User: The target is a recombinase from bacteria, an enzyme that rearranges DNA, and the chain shown may be only one domain of it. The binder is an antibody Fv, a VH paired with a VL.
Target sequence: MSKPIDMTGLAIPKQGGVKRNRAYKTRLVAFHIERVVGMGCLVCGRPAQYHHSLLYKPRREDRGYPLCSAHHTDTRDSVHQMGERKFLAEYFIPLTWARDEWNKSQRLFEEK
Starting binder: VH: QVQLVESGGNVVQPGRSLRLSCTASGFTFKYSWMHWVRQAPDKGLEWVAIINPNGALIFYADSVKGRFTISRDNSKDTLYLQMNSLRAEDTAVYYCAKQSEGGGGRSGMAVWGQGTTVTVSS VL: DIQMTQSPSTLSASVGDRVTITCRASQSIYDNLAWYQQKPGKAPKLLIYKASTLQSGVPSRFSGSGSGTEFTLTISGLQPDDFATYYCQQFRSLGTFGQGTKVEIK
What does the site look like?

Expert: It is mostly loop: G40 to R46, then F92 to P94, flanked by helical M39, A89 to Y91 and W97, with P66 at the edge. V43, F92 and I93 make it greasy, R46 and E90 add opposite charges, and exposed backbone offers hydrogen bonds. Residues are numbered sequentially along each chain. The structures are modelled, and every effect on binding given here comes from a computed interface score, not an experiment.

In the starting model, VH does most of the work. In CDR-H1, Y31 lies on G45 and R46, and W33 covers V43 and F92. In CDR-H2, I50 and F59 meet F92, P53 meets V43 and C44, L57 sits between L42 and I93, and the side chains of N52 and N54 hydrogen-bond to target backbone. In CDR-H3, R106 forms a salt bridge with E90.

User: Take VH I50W/L57F with VL N32Y. What happens?

Expert: This variant is expected to be a much weaker binder, so the start remains the running best. I50 touches F92, L57 fills the space by L42 and I93, and VL N32, in CDR-L1, only grazes E90. The new side chains aren't placed reliably, so no replacement contacts can be read. Added bulk in CDR-H2 may fit poorly, but the three edits can't be separated.

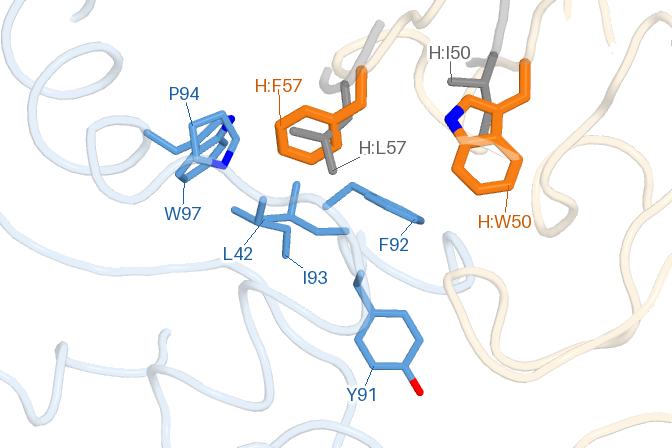
VH L57F and I50W near target L42, F92 and I93, with the old side chains gray, the new ones orange and the target's residues blue. Dashes in these pictures mark polar contacts in a single prediction; the discussion ignores those that don't recur across predictions.

User: And VH Y31F/N54Y/G104K?

Expert: Binding is predicted to weaken greatly, and the running best is unchanged. F31 keeps Y31's place on G45 and R46 and adds C44. Y54 still touches M39 but loses N54's side-chain hydrogen bonds to the backbone of M39 and G40, a likely cost. K104, in CDR-H3, merely brushes D77, E90 and Y91. I50 also loses F92. The blame can't be divided among the edits.

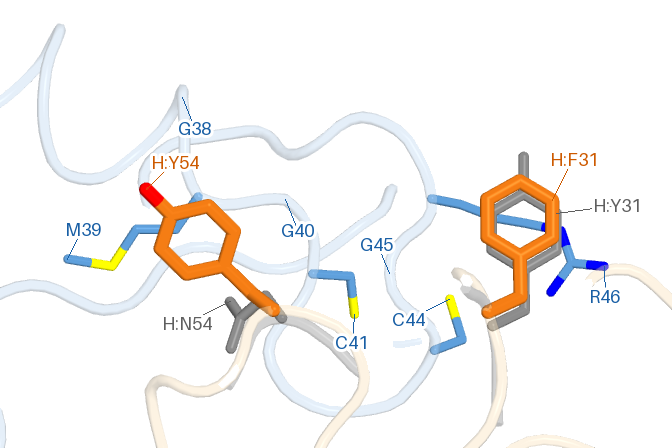
VH Y31F and N54Y near target M39, G40, G45 and R46.

User: What does VL F91P do, on its own?

Expert: It is expected to bind about as well as the running best, which stays in place. F91, in CDR-L3, has only a glancing contact with the target's F92, and P91 has the same. Its neighbor, VL R92, now rests on F92. With so little contact at position 91 to begin with, there is probably little to lose.

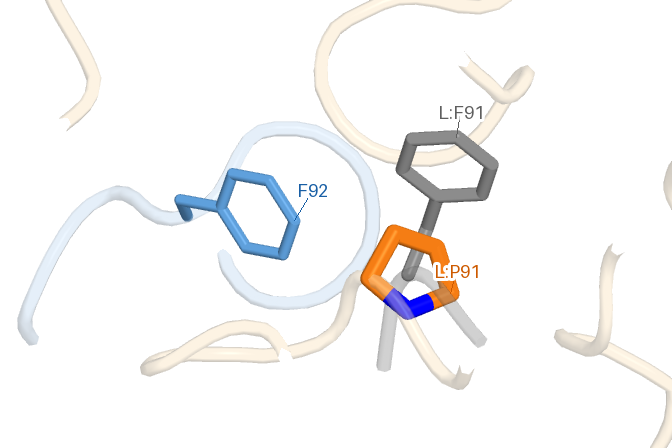
VL F91P near the target's F92.

User: How about VH G108S, in CDR-H3?

Expert: No real change in binding is predicted, and the edit is not carried forward. Neither G108 nor S108 has a steady contact with the target, so a small polar side chain here has nothing obvious to act on.

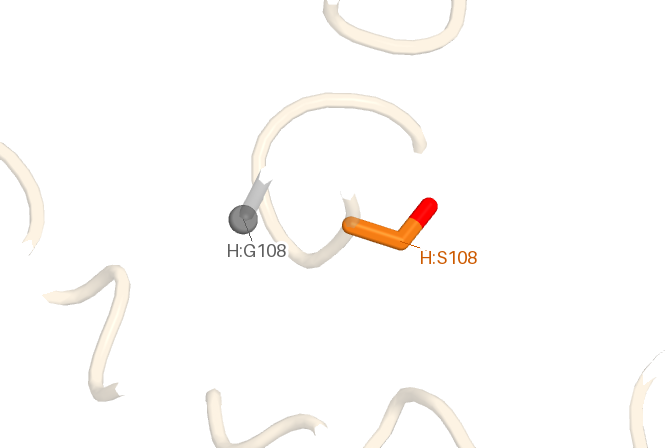
VH G108S, with no target residue close enough to be drawn.

User: Now VH Y31L alone.

Expert: This variant is predicted to weaken binding greatly, so Y31 stays. L31 still lies on G45 and R46, so the list of contacts doesn't show the loss. One inference is that an aromatic ring suits this spot beside R46 better than leucine's aliphatic chain.

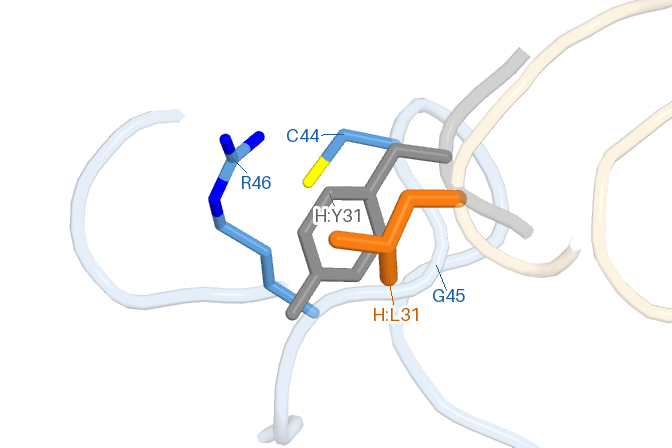
VH Y31L near target C44, G45 and R46.

User: What if VH G105, in CDR-H3, becomes leucine?

Expert: With G105L, the binder is expected to be stronger, and this variant becomes the running best. G105 only skims E90, Y91 and F92, whereas L105 sits firmly against Y91 and F92. I50 gives up its contact with F92. The added greasy surface probably outweighs that.

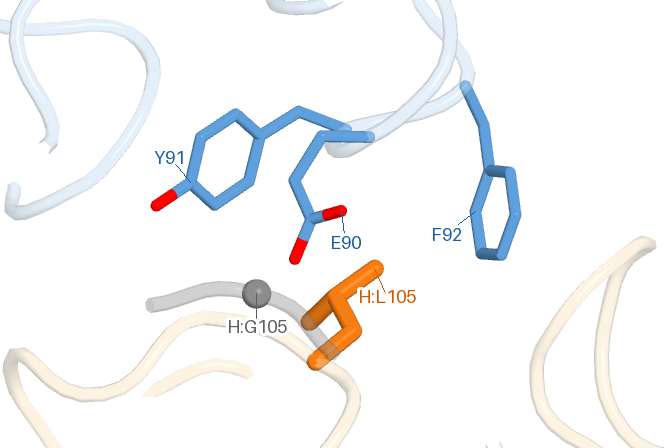
VH G105L near target E90, Y91 and F92.

User: Try VH Y31L again, now with L105 present.

Expert: It is again expected to be a weaker binder, though the predicted loss is less severe than before. The running best keeps Y31. Both side chains touch G45 and R46, so the missing aromatic ring remains the likeliest explanation.

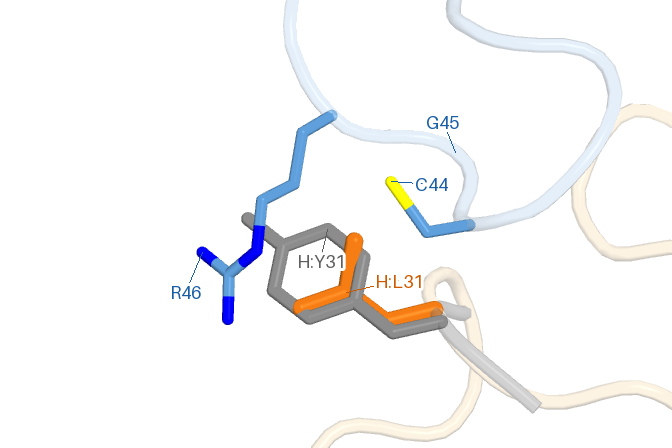
VH Y31L near target C44, G45 and R46, in the background carrying L105.

User: Next, VH P53S/L57F/E101Y.

Expert: Binding is predicted to be much weaker, and none of these edits is kept. P53 covers V43 and C44, L57 covers L42 and I93, and E101, in CDR-H3, has no steady contact. The altered residues can't be placed with confidence. Serine offers less greasy surface than proline, which may matter at 53, but the variant doesn't isolate that edit.

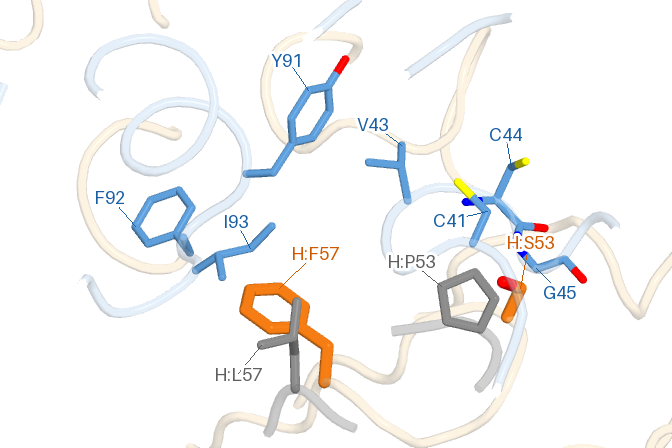
VH P53S and L57F near target V43, C44, F92 and I93.

User: And VL R92Y, in CDR-L3?

Expert: This one is predicted to strengthen binding, and Y92 joins the running best. Arginine and tyrosine alike make only slight contact with the target's F92, so the contacts don't explain the gain.

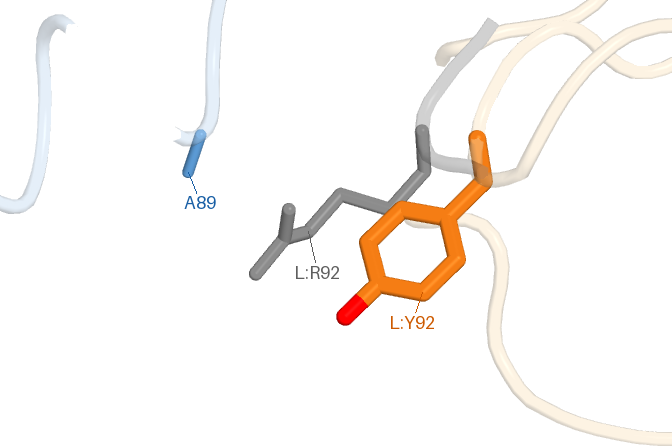
VL R92Y near the target's A89.

User: Does VH L57 tolerate glutamine?

Expert: L57Q is expected to be a far weaker binder, so L57 is retained. Leucine rests against L42 and I93, while Q57 has no reliable modelled position. A polar side chain is probably a poor match for that greasy surface.

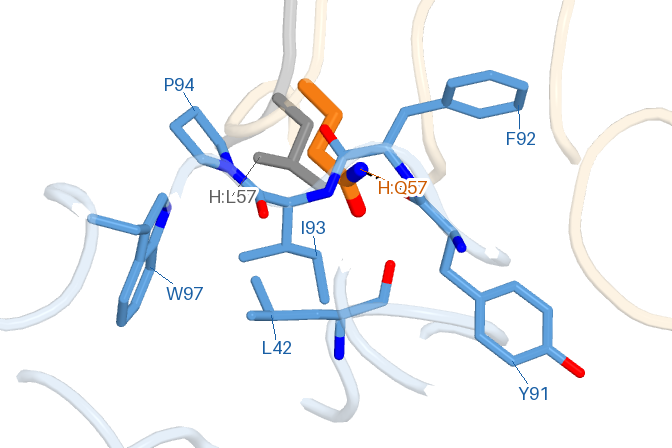
VH L57Q near target L42, F92 and I93.

User: VH F59Y, then, also in CDR-H2.

Expert: The prediction is roughly level with the running best, which keeps F59. Y59 stays on F92 and adds a side-chain hydrogen bond to that residue's backbone. Both are aromatic, and the extra polar contact seems to bring no net benefit.

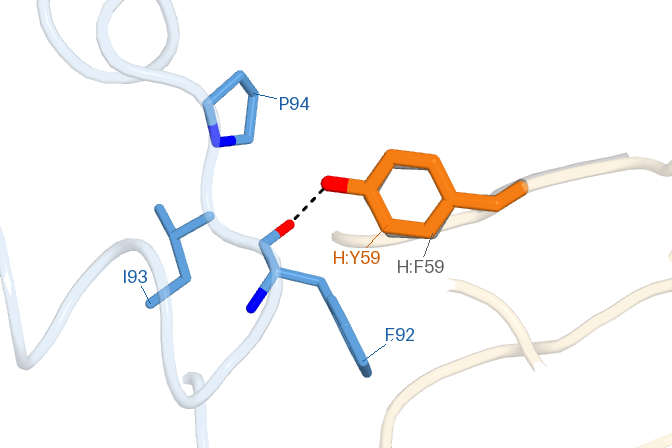
VH F59Y near target F92, I93 and P94.

User: Consider VH Y31F/W33Y with VL L94I.

Expert: This variant is predicted to weaken binding greatly, and all three original residues stay. F31 holds on to G45 and R46 but loses C44. Y33 touches V43 and hydrogen-bonds through its side chain to the backbone of L42 and V43, where W33 bonds only to V43. VL I94, in CDR-L3, stays on F92 as L94 does. The contacts don't explain the drop, nor which edit causes it.

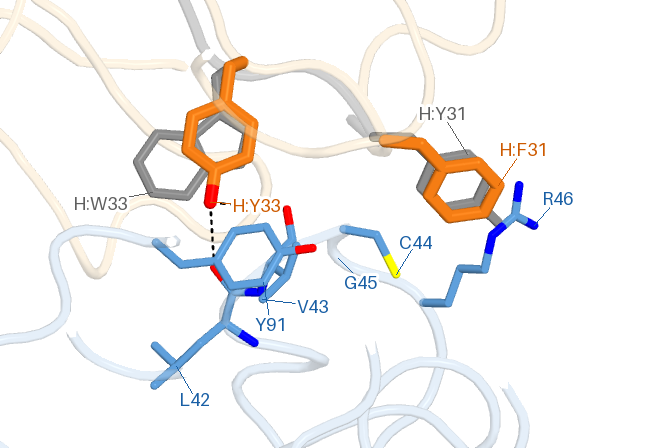
VH Y31F and W33Y near target L42, V43, G45 and R46.

User: What about three prolines in CDR-H3: VH G102P/G103P/L105P?

Expert: The triple edit is expected to be a stronger binder and becomes the running best. P102, like G102, has no steady contact. P103 gains V43 and C44, which G103 doesn't reach, and P105 keeps L105's hold on Y91 and F92. N54 also gains L42. The new greasy contact from P103 may help, but the edits are not tested separately.

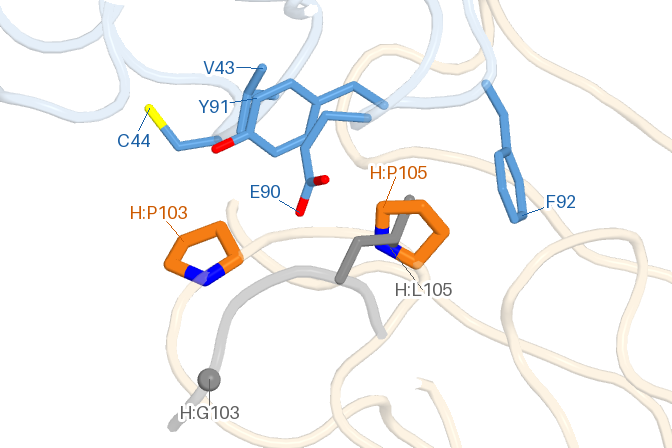
VH L105P and G103P near target V43, C44, Y91 and F92.

User: Back to VH position 31, this time Y31W.

Expert: It is predicted to bind about equally well, so Y31 remains. W31 keeps G45 and R46 and adds C44. Tryptophan preserves the aromatic character, which may be why nothing is lost, but its extra size earns no clear gain.

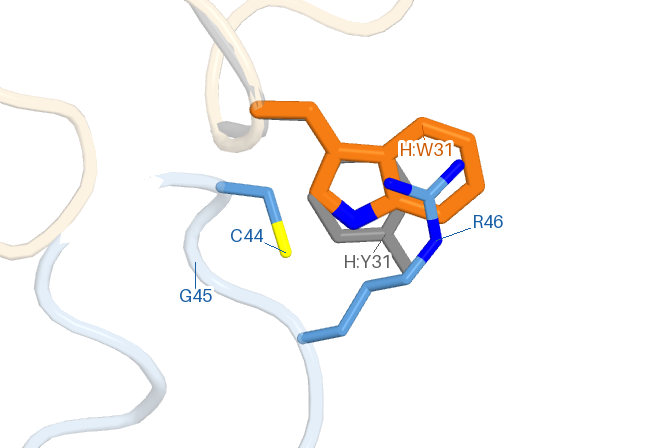
VH Y31W near target C44, G45 and R46.

User: And VH P53L?

Expert: Much weaker binding is predicted, and P53 stays. L53 keeps V43 and C44 and even adds G45. Next door, though, N54 loses its contacts with M39 and L42 and its hydrogen bond to the backbone of G40, gaining one to M39's backbone. Leucine's larger size may disturb N54.

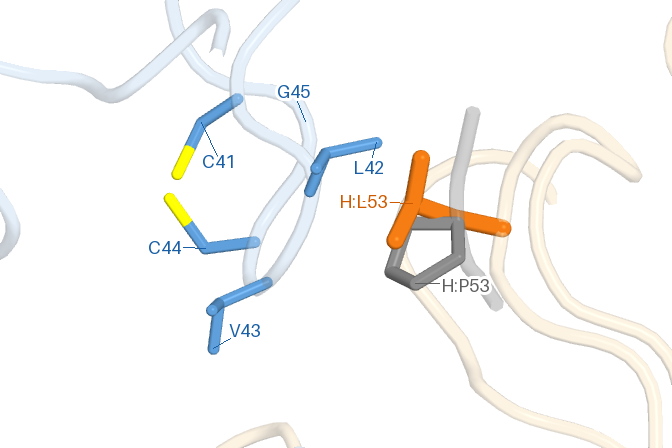
VH P53L near target L42, V43, C44 and G45.

User: Would isoleucine behave differently, as VH P53I?

Expert: Hardly: P53I is also expected to be a much weaker binder, and the running best stands. I53 touches C44 and G45 but gives up V43. N54 undergoes the same changes as with leucine, which again suggests that a bulkier side chain at 53 is costly.

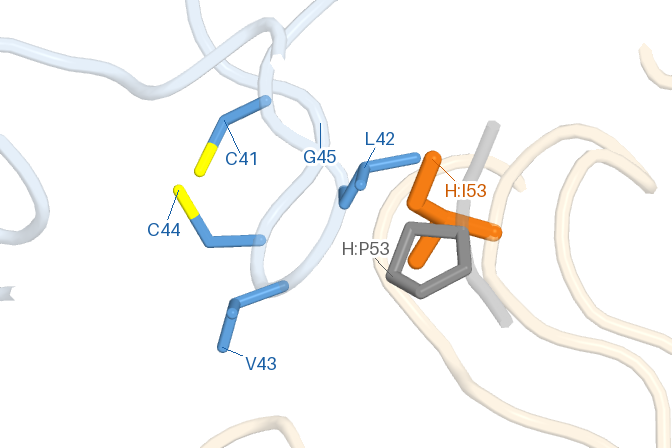
VH P53I near target V43, C44 and G45.

User: Now VH Y31E/P105L with VL L94V.

Expert: This variant is predicted to weaken binding, and none of its edits is carried forward. E31 forms a salt bridge with R46, and also touches C44, but loses G45. L105 still covers Y91 and F92, and VL V94 still meets F92. P103 loses V43 and C44, a plausible cost, while W33 gains Y91 and N54 gains a hydrogen bond to M39's backbone. The opposite charge beside R46 doesn't rescue the combination.

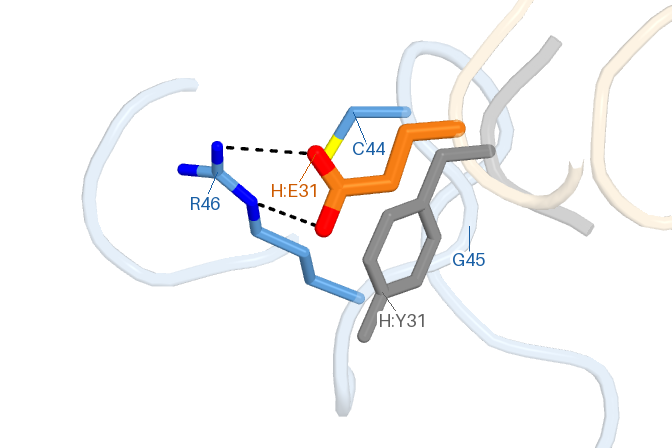
VH Y31E near target C44, G45 and R46.

User: Finally, VH G104V, in CDR-H3.

Expert: It is expected to be a weaker binder, so G104 stays. The glycine skims V43 and Y91, and V104 has no steady contact. N54 gains a hydrogen bond to M39's backbone. Such small shifts don't clearly explain the result.

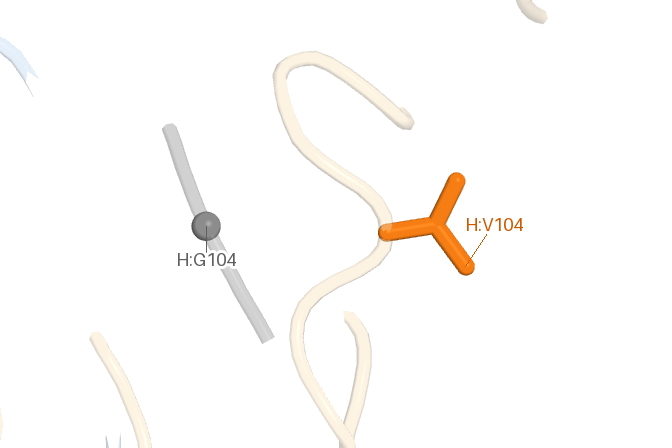
VH G104V, with the old binder laid onto the new pose and no target residue close enough to be drawn.

User: Which design is best overall, then?

Expert: The one carrying VH G102P/G103P/G105P and VL R92Y, with position 105 having passed through leucine. It is predicted to be a much stronger binder than the start.
Final binder: VH: QVQLVESGGNVVQPGRSLRLSCTASGFTFKYSWMHWVRQAPDKGLEWVAIINPNGALIFYADSVKGRFTISRDNSKDTLYLQMNSLRAEDTAVYYCAKQSEPPGPRSGMAVWGQGTTVTVSS VL: DIQMTQSPSTLSASVGDRVTITCRASQSIYDNLAWYQQKPGKAPKLLIYKASTLQSGVPSRFSGSGSGTEFTLTISGLQPDDFATYYCQQFYSLGTFGQGTKVEIK

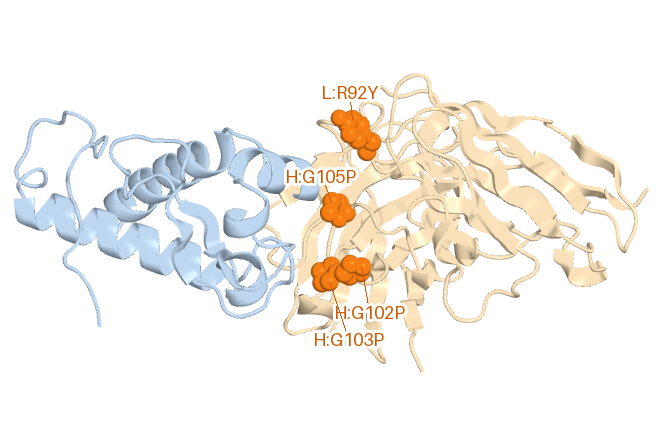
The whole final complex, target pale blue and binder pale orange, with the side chains that differ from the start as orange spheres.

User: What does this target want from a binder?

Expert: The predictions favor a mainly greasy VH surface with a few well-placed polar groups.

At VH 31, beside G45 and R46, they favor an aromatic side chain: tyrosine and tryptophan come out level, and leucine is worse. Phenylalanine and glutamate appear only in losing combinations, so they remain unsettled.

At VH 53, keep the compact proline on V43 and C44, and avoid leucine or isoleucine. At VH 57, keep leucine against L42 and I93, and avoid glutamine; phenylalanine is doubtful, as it is only tried alongside other edits. At VH 59, either phenylalanine or tyrosine suits F92.

In CDR-H3, position 105 wants a greasy side chain on Y91 and F92. Leucine beats glycine there, and proline works as part of the triple edit. Proline at 103 may add contact with V43 and C44, while valine at 104 is best avoided. In VL, tyrosine at 92 is favored over arginine, for reasons the contacts leave open.

N52, N54 and W33 supply side-chain hydrogen bonds to target backbone, and R106 pairs with E90. Keeping them is sensible, but no variant tests any of them alone.